Reading a nanobody interface with a Kp4 domain protein

The target is a killer toxin Kp4 domain-containing protein from the leotiomyceta fungi, possibly a single domain of a longer chain. The site combines a helical patch, bearing several charged side chains, with a glycine-rich loop.

Target sequence: MKPTTILTALALGLTTPLALAKNCNGSLHYCGRGLLNKGNYYDQIVTALSEKGQTVDDIHIHESLFYCKSNGDITFQSYCAAGCEGGGAGNSDYCG

The binder is a 120-residue nanobody that starts as: QGQLVESGGGLVQPGGSLRLSCADAGSTFSTSDFGWYRQAPGKERELVARIDDDGFAVYADFVKGRFTISRDNAKSTLYLQMNSLKPEDTAMYYCAKTEDYTGGPSTRYWGQGTRVTVSA

The two are predicted to dock like this:
């Protein structure tokens, strides 16, 4: 565990030890906007969008709905053309 | 709820501009997220642009730099500047307010809409 790691991690945005940065609750759905506020999900969101052939831009990153698996990883569910809305603490988010 | 009032719609020629306004008479403007949405005849409502309480904005792909969402917290008013308008932009335009800033259920409030017609 090297201090130099923090330099590289800092360049990628102050990554708290990435191995433990899992924040979403399994079986819930999350807006991308909500995942970004919850933790270090940007790269995973981009990957999930790309793998499903979605446009990777700010609106798809923020306004898509993702499923949180039991291991804390996410999968793309849908782009919310009418916006993605927060469901509140303990509840799934949803497309408007 | 009649707290959101849109204005600024109208008939405009292709290539023209309009500025839509959405006045919020409620007390939560500065802490709320806002969006502009549109619904063309026979189509589902779709997000045009969204702006959060910090001023970060996202835009639908079809906007392609032609529209700008903005907010004026002092006047409790949301704006959509629409430039280079095309016939396919013809729709009812709605503003919506989302009060989701502290872990509770999200509630979205709608205005009644303002009509934009782009035709020669």
């Amino acid at each position: 565990m090297k201090p130099t790691t923090i330099l590289t991690a800092l360049a990628l945005g102050l990554t708290t030890p990435l191995a433990l940065a899992k924040n979403c609750n399994g079986s819930l759905h999350y807006c991308g906007r909500g995942l970004l506020n919850k933790g270090n999900y940007y790269d995973q969101i981009v990957t999930a969008l790309s793998e499903k052939g979605q446009t990777v831009d700010d609106i798809h990153i923020h306004e898509s709905l993702f499923y949180c698996k039991s291991n804390g990883d996410i999968t793309f569910q849908s782009y919310c053309a009418a916006g993605c809305e927060g469901g509140g603490a303990g509840n799934s988010d949803y497309c408007g | 709820q009649g707290q959101l009032v849109e204005s600024g719609g109208g008939l405009v020629q292709p290539g023209g501009s309009l500025r839509l306004s959405c006045a919020d008479a409620g007390s939560t403007f500065s802490t709320s997220d806002f969006g502009w949405y549109r619904q063309a005849p026979g189509k589902e409502r779709e997000l045009v642009a969204r702006i959060d309480d910090d001023g970060f904005a996202v835009y639908a792909d079809f906007v392609k730099g032609r529209f700008t969402i903005s907010r004026d917290n002092a006047k409790s008013t949301l704006y959509l500047q629409m430039n280079s308008l095309k016939p396919e932009d013809t729709a009812m335009y709605y503003c919506a307010k989302t009060e989701d800033y502290t872990g509770g259920p999200s509630t979205r409030y709608w205005g009644q809409g303002t009509r934009v017609t782009v035709s020669a």

Nothing here is measured; structures and outcomes alike are computed. Numbering runs sequentially along each chain and follows no antibody scheme. Every swap is in the binder, and each candidate is made from and compared with the template, the best design so far.

At the start, binder R50 in CDR2 forms salt bridges with target E63 and E85 and hydrogen-bonds to the target's C84 backbone, despite the nearby positive charge of target R33. Binder F56 and V58 rest against target D58 and H62, with V58 also meeting target I59. In CDR3, binder S106 lies against target G86, and binder R108 pairs with target E85.

How does predicted binding shift, if at all, with R50I, G103V and S106N? It shifts far downward. Isoleucine cannot make the salt bridges of binder R50, a plausible cause, but the CDR3 swaps may contribute, and no reliable bound arrangement emerges.

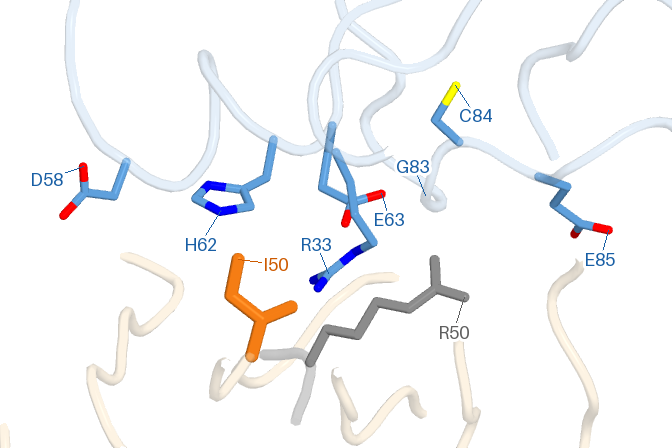
R50I is shown with the old side chain in gray, the new one in orange, and target residues including R33, E63 and E85 in blue. The close-ups each come from a single predicted structure, whose polar contacts are dashed; the text counts only contacts that most of the models share.

Are V58T, Y59D and G103V tolerated without loss of affinity? No, much of the predicted affinity is lost. The binder's placement is uncertain, but V58T makes a hydrophobic contact more polar, and Y59D adds negative charge near an acidic target helix. Either could be unfavorable.

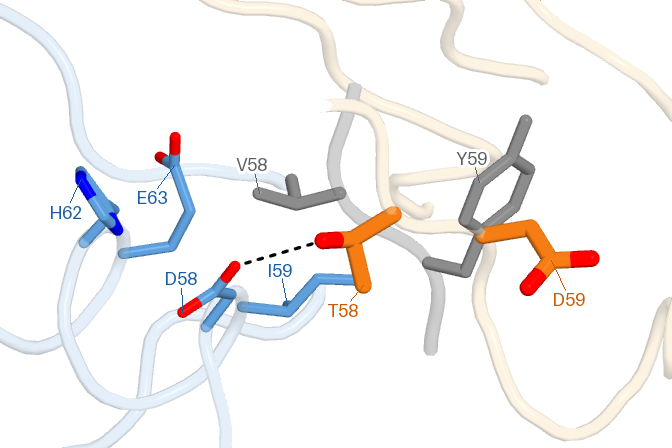
V58T and Y59D are shown beside target D58, I59, H62 and E63.

True or false: F56N and V58M would cost the binder some of its binding. True, the computed loss is large. Asparagine removes the ring lying against target D58 and H62, while the longer methionine may crowd the same helix. No dependable structure is available to separate these possibilities.

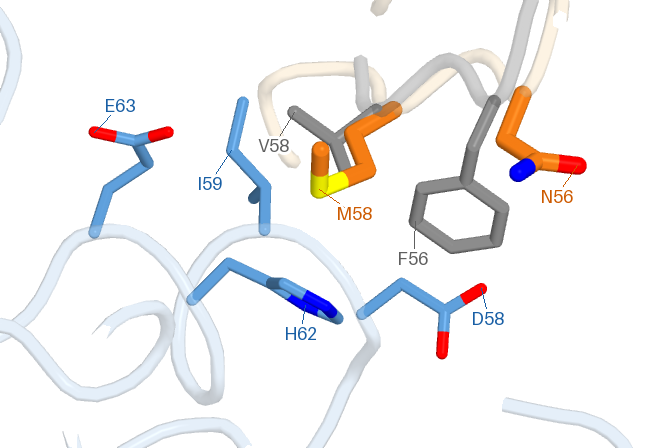
V58M and F56N appear with target D58, I59, H62 and E63.

Do R50H, T98K and S106Y weaken or strengthen the binder's grip? They are predicted to weaken it. Histidine is shorter than arginine and mostly uncharged, so it probably serves target E63 and E85 poorly. Where the new lysine and tyrosine settle is unresolved.

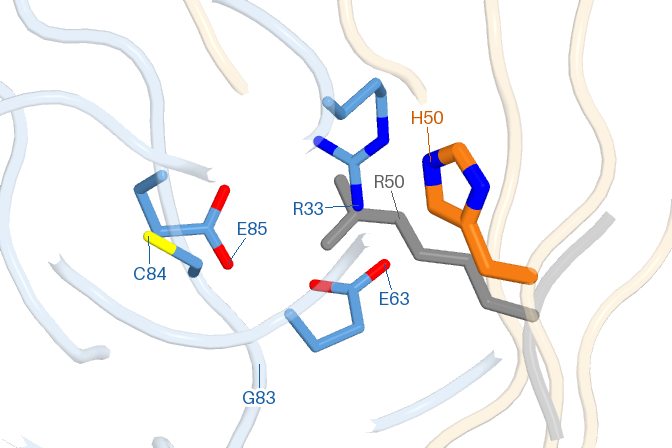
R50H appears among target R33, E63, C84 and E85.

Which way, if any, does binding move with R50S, V58Q and S106Y? It is expected to fall sharply. The swaps remove a positive charge, put a polar group where valine met the helix, and add bulk near target G86. With the complex poorly defined, none can be singled out.

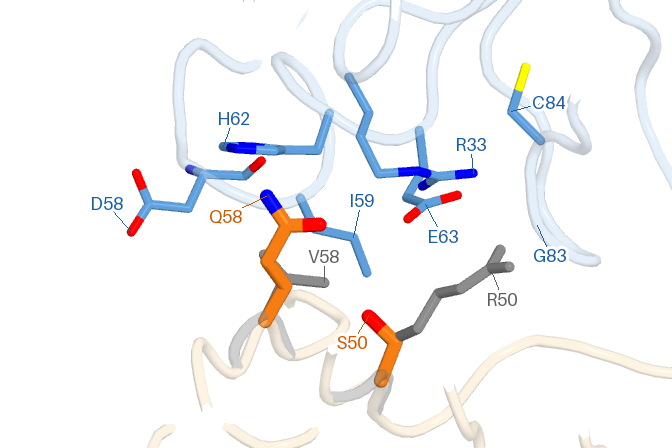
R50S and V58Q are overlaid on the template's pose near target D58, I59, H62 and E63.

Can the binder take F56N and S106R without losing affinity? No, modelled affinity drops. An arginine might in principle pair with target E85, but no trustworthy placement supports that. Losing the ring at binder position 56 is again a possible cause.

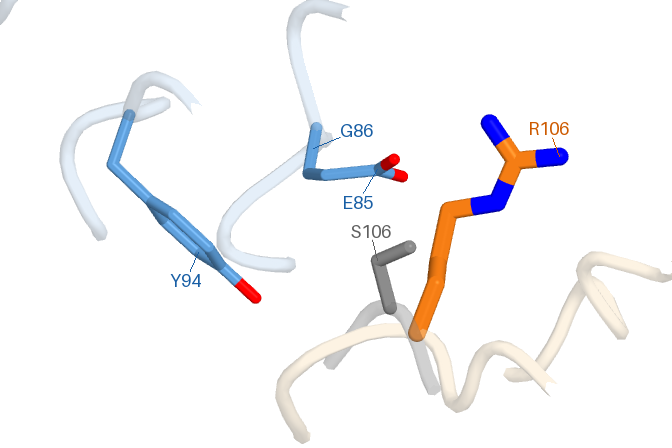
S106R is shown with target E85, G86 and Y94.

True or false: R50H with G104S would reduce binding. True, predicted binding falls steeply. The new contacts are uncertain, but besides giving up the arginine, this candidate replaces a glycine whose flexibility may help CDR3 approach target G88.

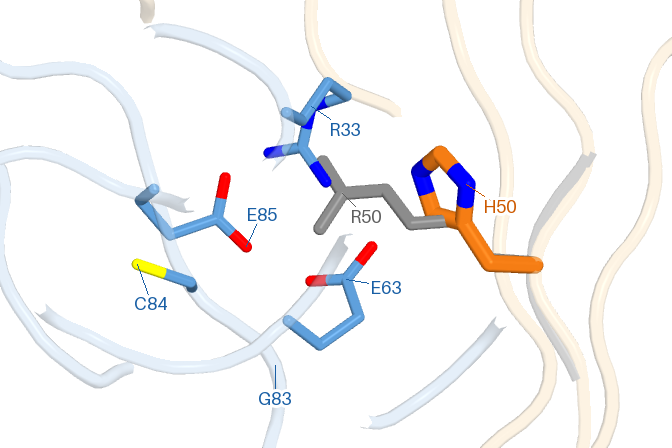
R50H is superimposed on the template's pose beside target R33, E63, C84 and E85.

Do R50A, P105Y and R108F loosen or tighten the grip? They loosen it greatly in the prediction. Neither alanine nor phenylalanine can replace an arginine's salt bridge to target E85, which may explain why no convincing complex forms. The starting design remains the template.

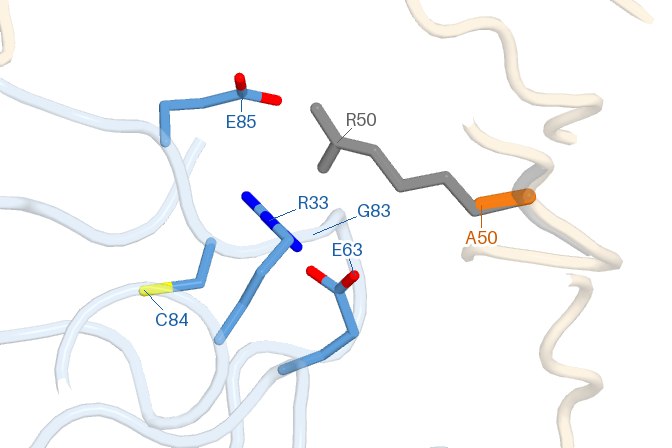
R50A is overlaid on the template's pose with target R33, E63, C84 and E85.

How does binding shift, if at all, with T98S and T102W? It is predicted to shift upward. Binder T98 only grazed target E85, whereas serine hydrogen-bonds to it, perhaps because its hydroxyl turns more freely. Binder position 102 has no lasting target contact before or after. Elsewhere, binder P105 settles against target G87, and binder D54 bonds to the target's M1 backbone. Both swaps enter the template.

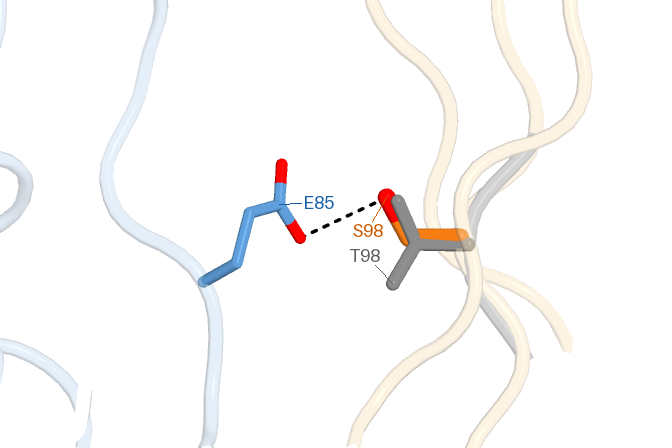
T98S is shown beside target E85.

Are F34V, F56Y and T107R tolerated without loss of affinity? Yes, and computed affinity even improves greatly. Tyrosine keeps a ring against target H62 and adds a hydrogen bond to target D58, whose carboxylate suits a hydroxyl donor. Binder positions 34 and 107 make no sustained target contact either way, but could act indirectly. Binder D33 gains a salt bridge with target R33, while binder D54 loses its bond to target M1. All three swaps carry forward and share the credit.

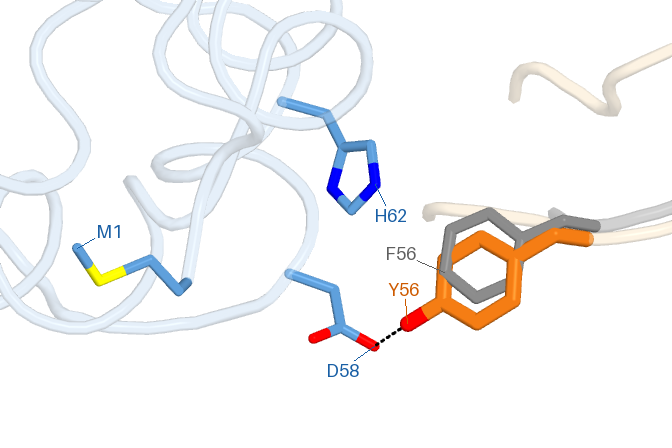
F56Y appears with target M1, D58 and H62.

True or false: S98R and G103W would cost some binding. True, and the predicted cost is large. Binder R98 trades serine's hydrogen bond for a salt bridge with target E85, but brings positive charge close to target R33. The tryptophan finds no stable partner. Binder D33 loses target R33, binder R50 loses target C84, and binder P105 leaves target G87. New CDR3 contacts with target A89 and Y94 apparently cannot repay this disruption.

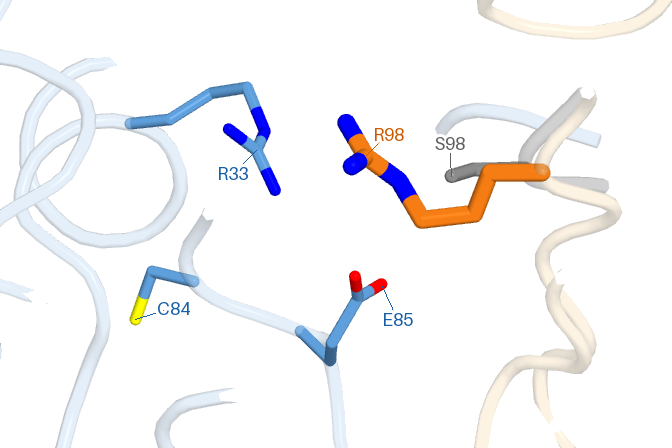
S98R is shown among target R33, C84 and E85.

Do Y56Q, Y59T and G104D weaken or strengthen the grip? They weaken the modelled grip. Glutamine loses the hydrogen bond to target D58 and only brushes target H62. Binder positions 59 and 104 stay marginal, making the missing tyrosine the likeliest explanation, though it is not isolated.

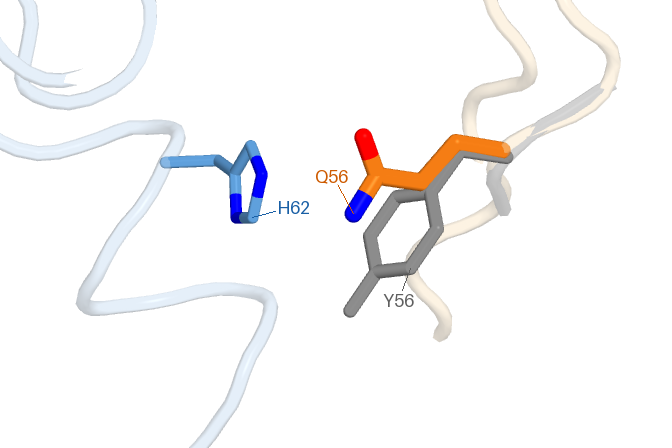
Y56Q is shown near target H62, with the template laid onto the candidate's pose.

Does binding shift with D33Q and P105Y, and in which direction? It is expected to shift downward. Glutamine still touches and hydrogen-bonds to target R33, but lacks aspartate's complementary charge. Tyrosine merely skims target G87 and G88, where proline sat against G87. Either change could account for the decline.

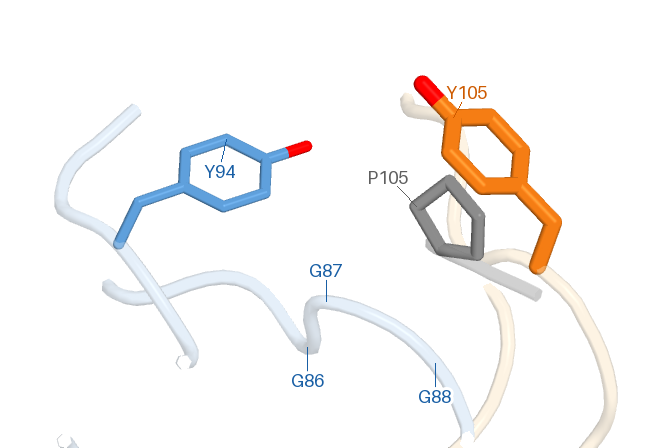
P105Y appears beside target G86, G87, G88 and Y94.

Is affinity preserved with T31S, S98T and R108V? No, the predicted loss is large. Valine still touches target E85, but gives up arginine's salt bridge there, its bond to the target's A82 backbone and its contact with target G96. Binder S106 also loses a hydrogen bond to target E85. Threonine keeps the bond that binder S98 made, and binder position 31 has no regular contact, so suspicion falls mainly on R108V.

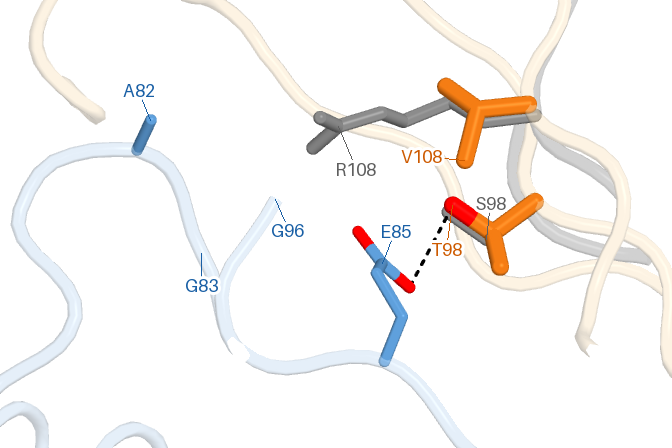
R108V and S98T are shown with target A82, G83, E85 and G96.

True or false: Y56F, S98T and R108I would reduce binding. True, computed binding declines. Phenylalanine rests on the helix but cannot hydrogen-bond to target D58, threonine scarcely reaches target E85, and isoleucine touches that glutamate without pairing with its charge. Binder Y37 also leaves target A82, and binder S106 loses bonds to target E85 and Y94. Nonpolar contact seems a poor substitute for this polar network.

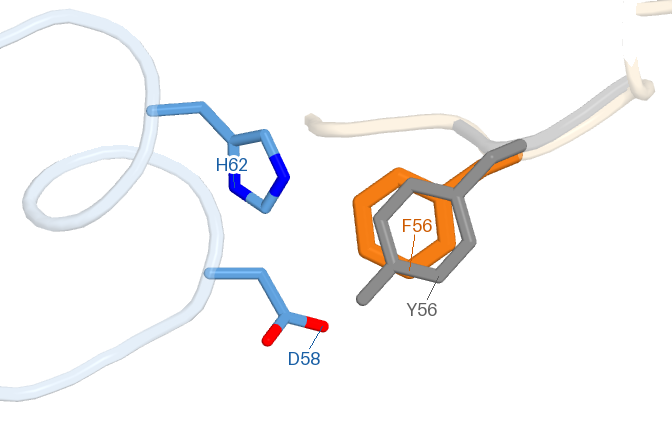
Y56F appears beside target D58 and H62.

Do D100S, Y101P and G104L weaken or strengthen the grip? They are predicted to strengthen it. Binder positions 100 and 101 have no persistent target contact before or after, and leucine, like the glycine it replaces, only grazes the target loop. Binder S106 gains close contact with target E85, but the contacts do not really explain the improvement. This candidate becomes the template.

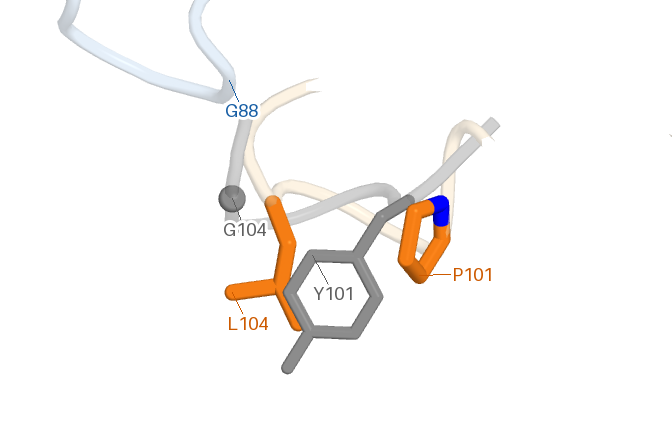
G104L and Y101P are shown with target G88.

How does binding shift, if at all, with R50E, Y56T and P105Y? Predicted binding shifts far downward. Glutamate at binder position 50 would probably repel target E63 and E85, while the other swaps remove the ring against target H62 and the proline against target G87. No reliable placement confirms this, and the template stays unchanged.

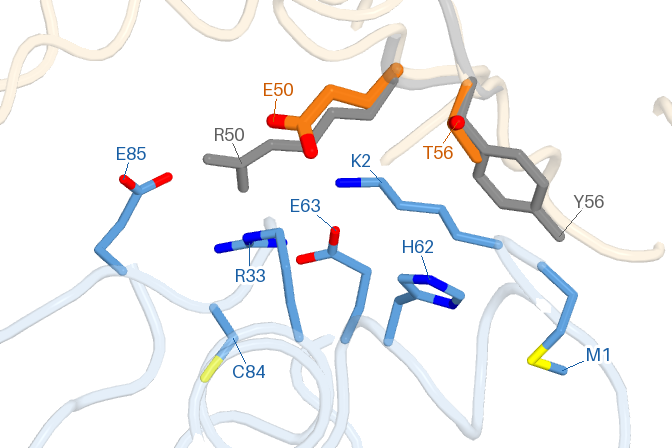
R50E and Y56T are overlaid on the template's pose near target R33, H62, E63 and E85.

The best design overall carries F34V, F56Y, T98S, D100S, Y101P, T102W, G104L and T107R. It is predicted to bind far better than the start, with a confidently modelled interface.

Its sequence is: QGQLVESGGGLVQPGGSLRLSCADAGSTFSTSDVGWYRQAPGKERELVARIDDDGYAVYADFVKGRFTISRDNAKSTLYLQMNSLKPEDTAMYYCAKSESPWGLPSRRYWGQGTRVTVSA

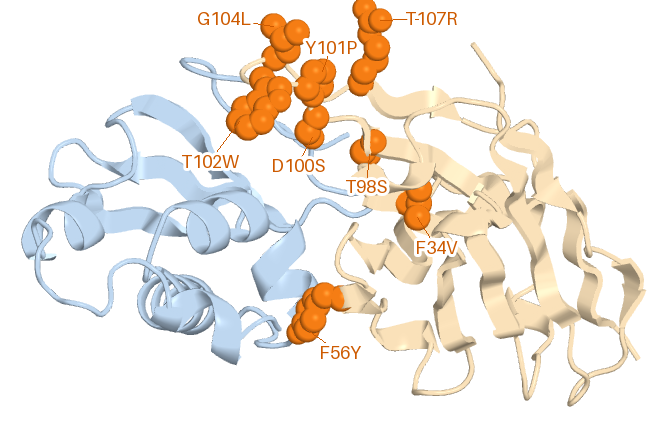
The whole final complex is shown with the target in pale blue, the binder in pale orange, and side chains that differ from the start as orange spheres.

The predictions favor a binder that matches this target's charges in specific places. Arginine at binder position 50 bridges target E63 and E85, arginine at 108 pairs with target E85, and aspartate at 33 answers target R33. Small hydroxyl side chains, binder S98 and S106, complete the network around target E85.

Against the target helix, the favored binder has tyrosine at 56, offering both a ring and a hydrogen bond, with hydrophobic V58 and framework L47 alongside, although L47 is never varied. Along the glycine-rich loop it keeps compact P105 and makes backbone hydrogen bonds through G103 and S106.

The predictions argue against replacing binder R50 or R108, removing the ring at 56, neutralizing binder D33, or placing bulky rings at 105 and 106 or positive charge at 98. Because every candidate combines swaps, each of these single-position preferences remains an inference.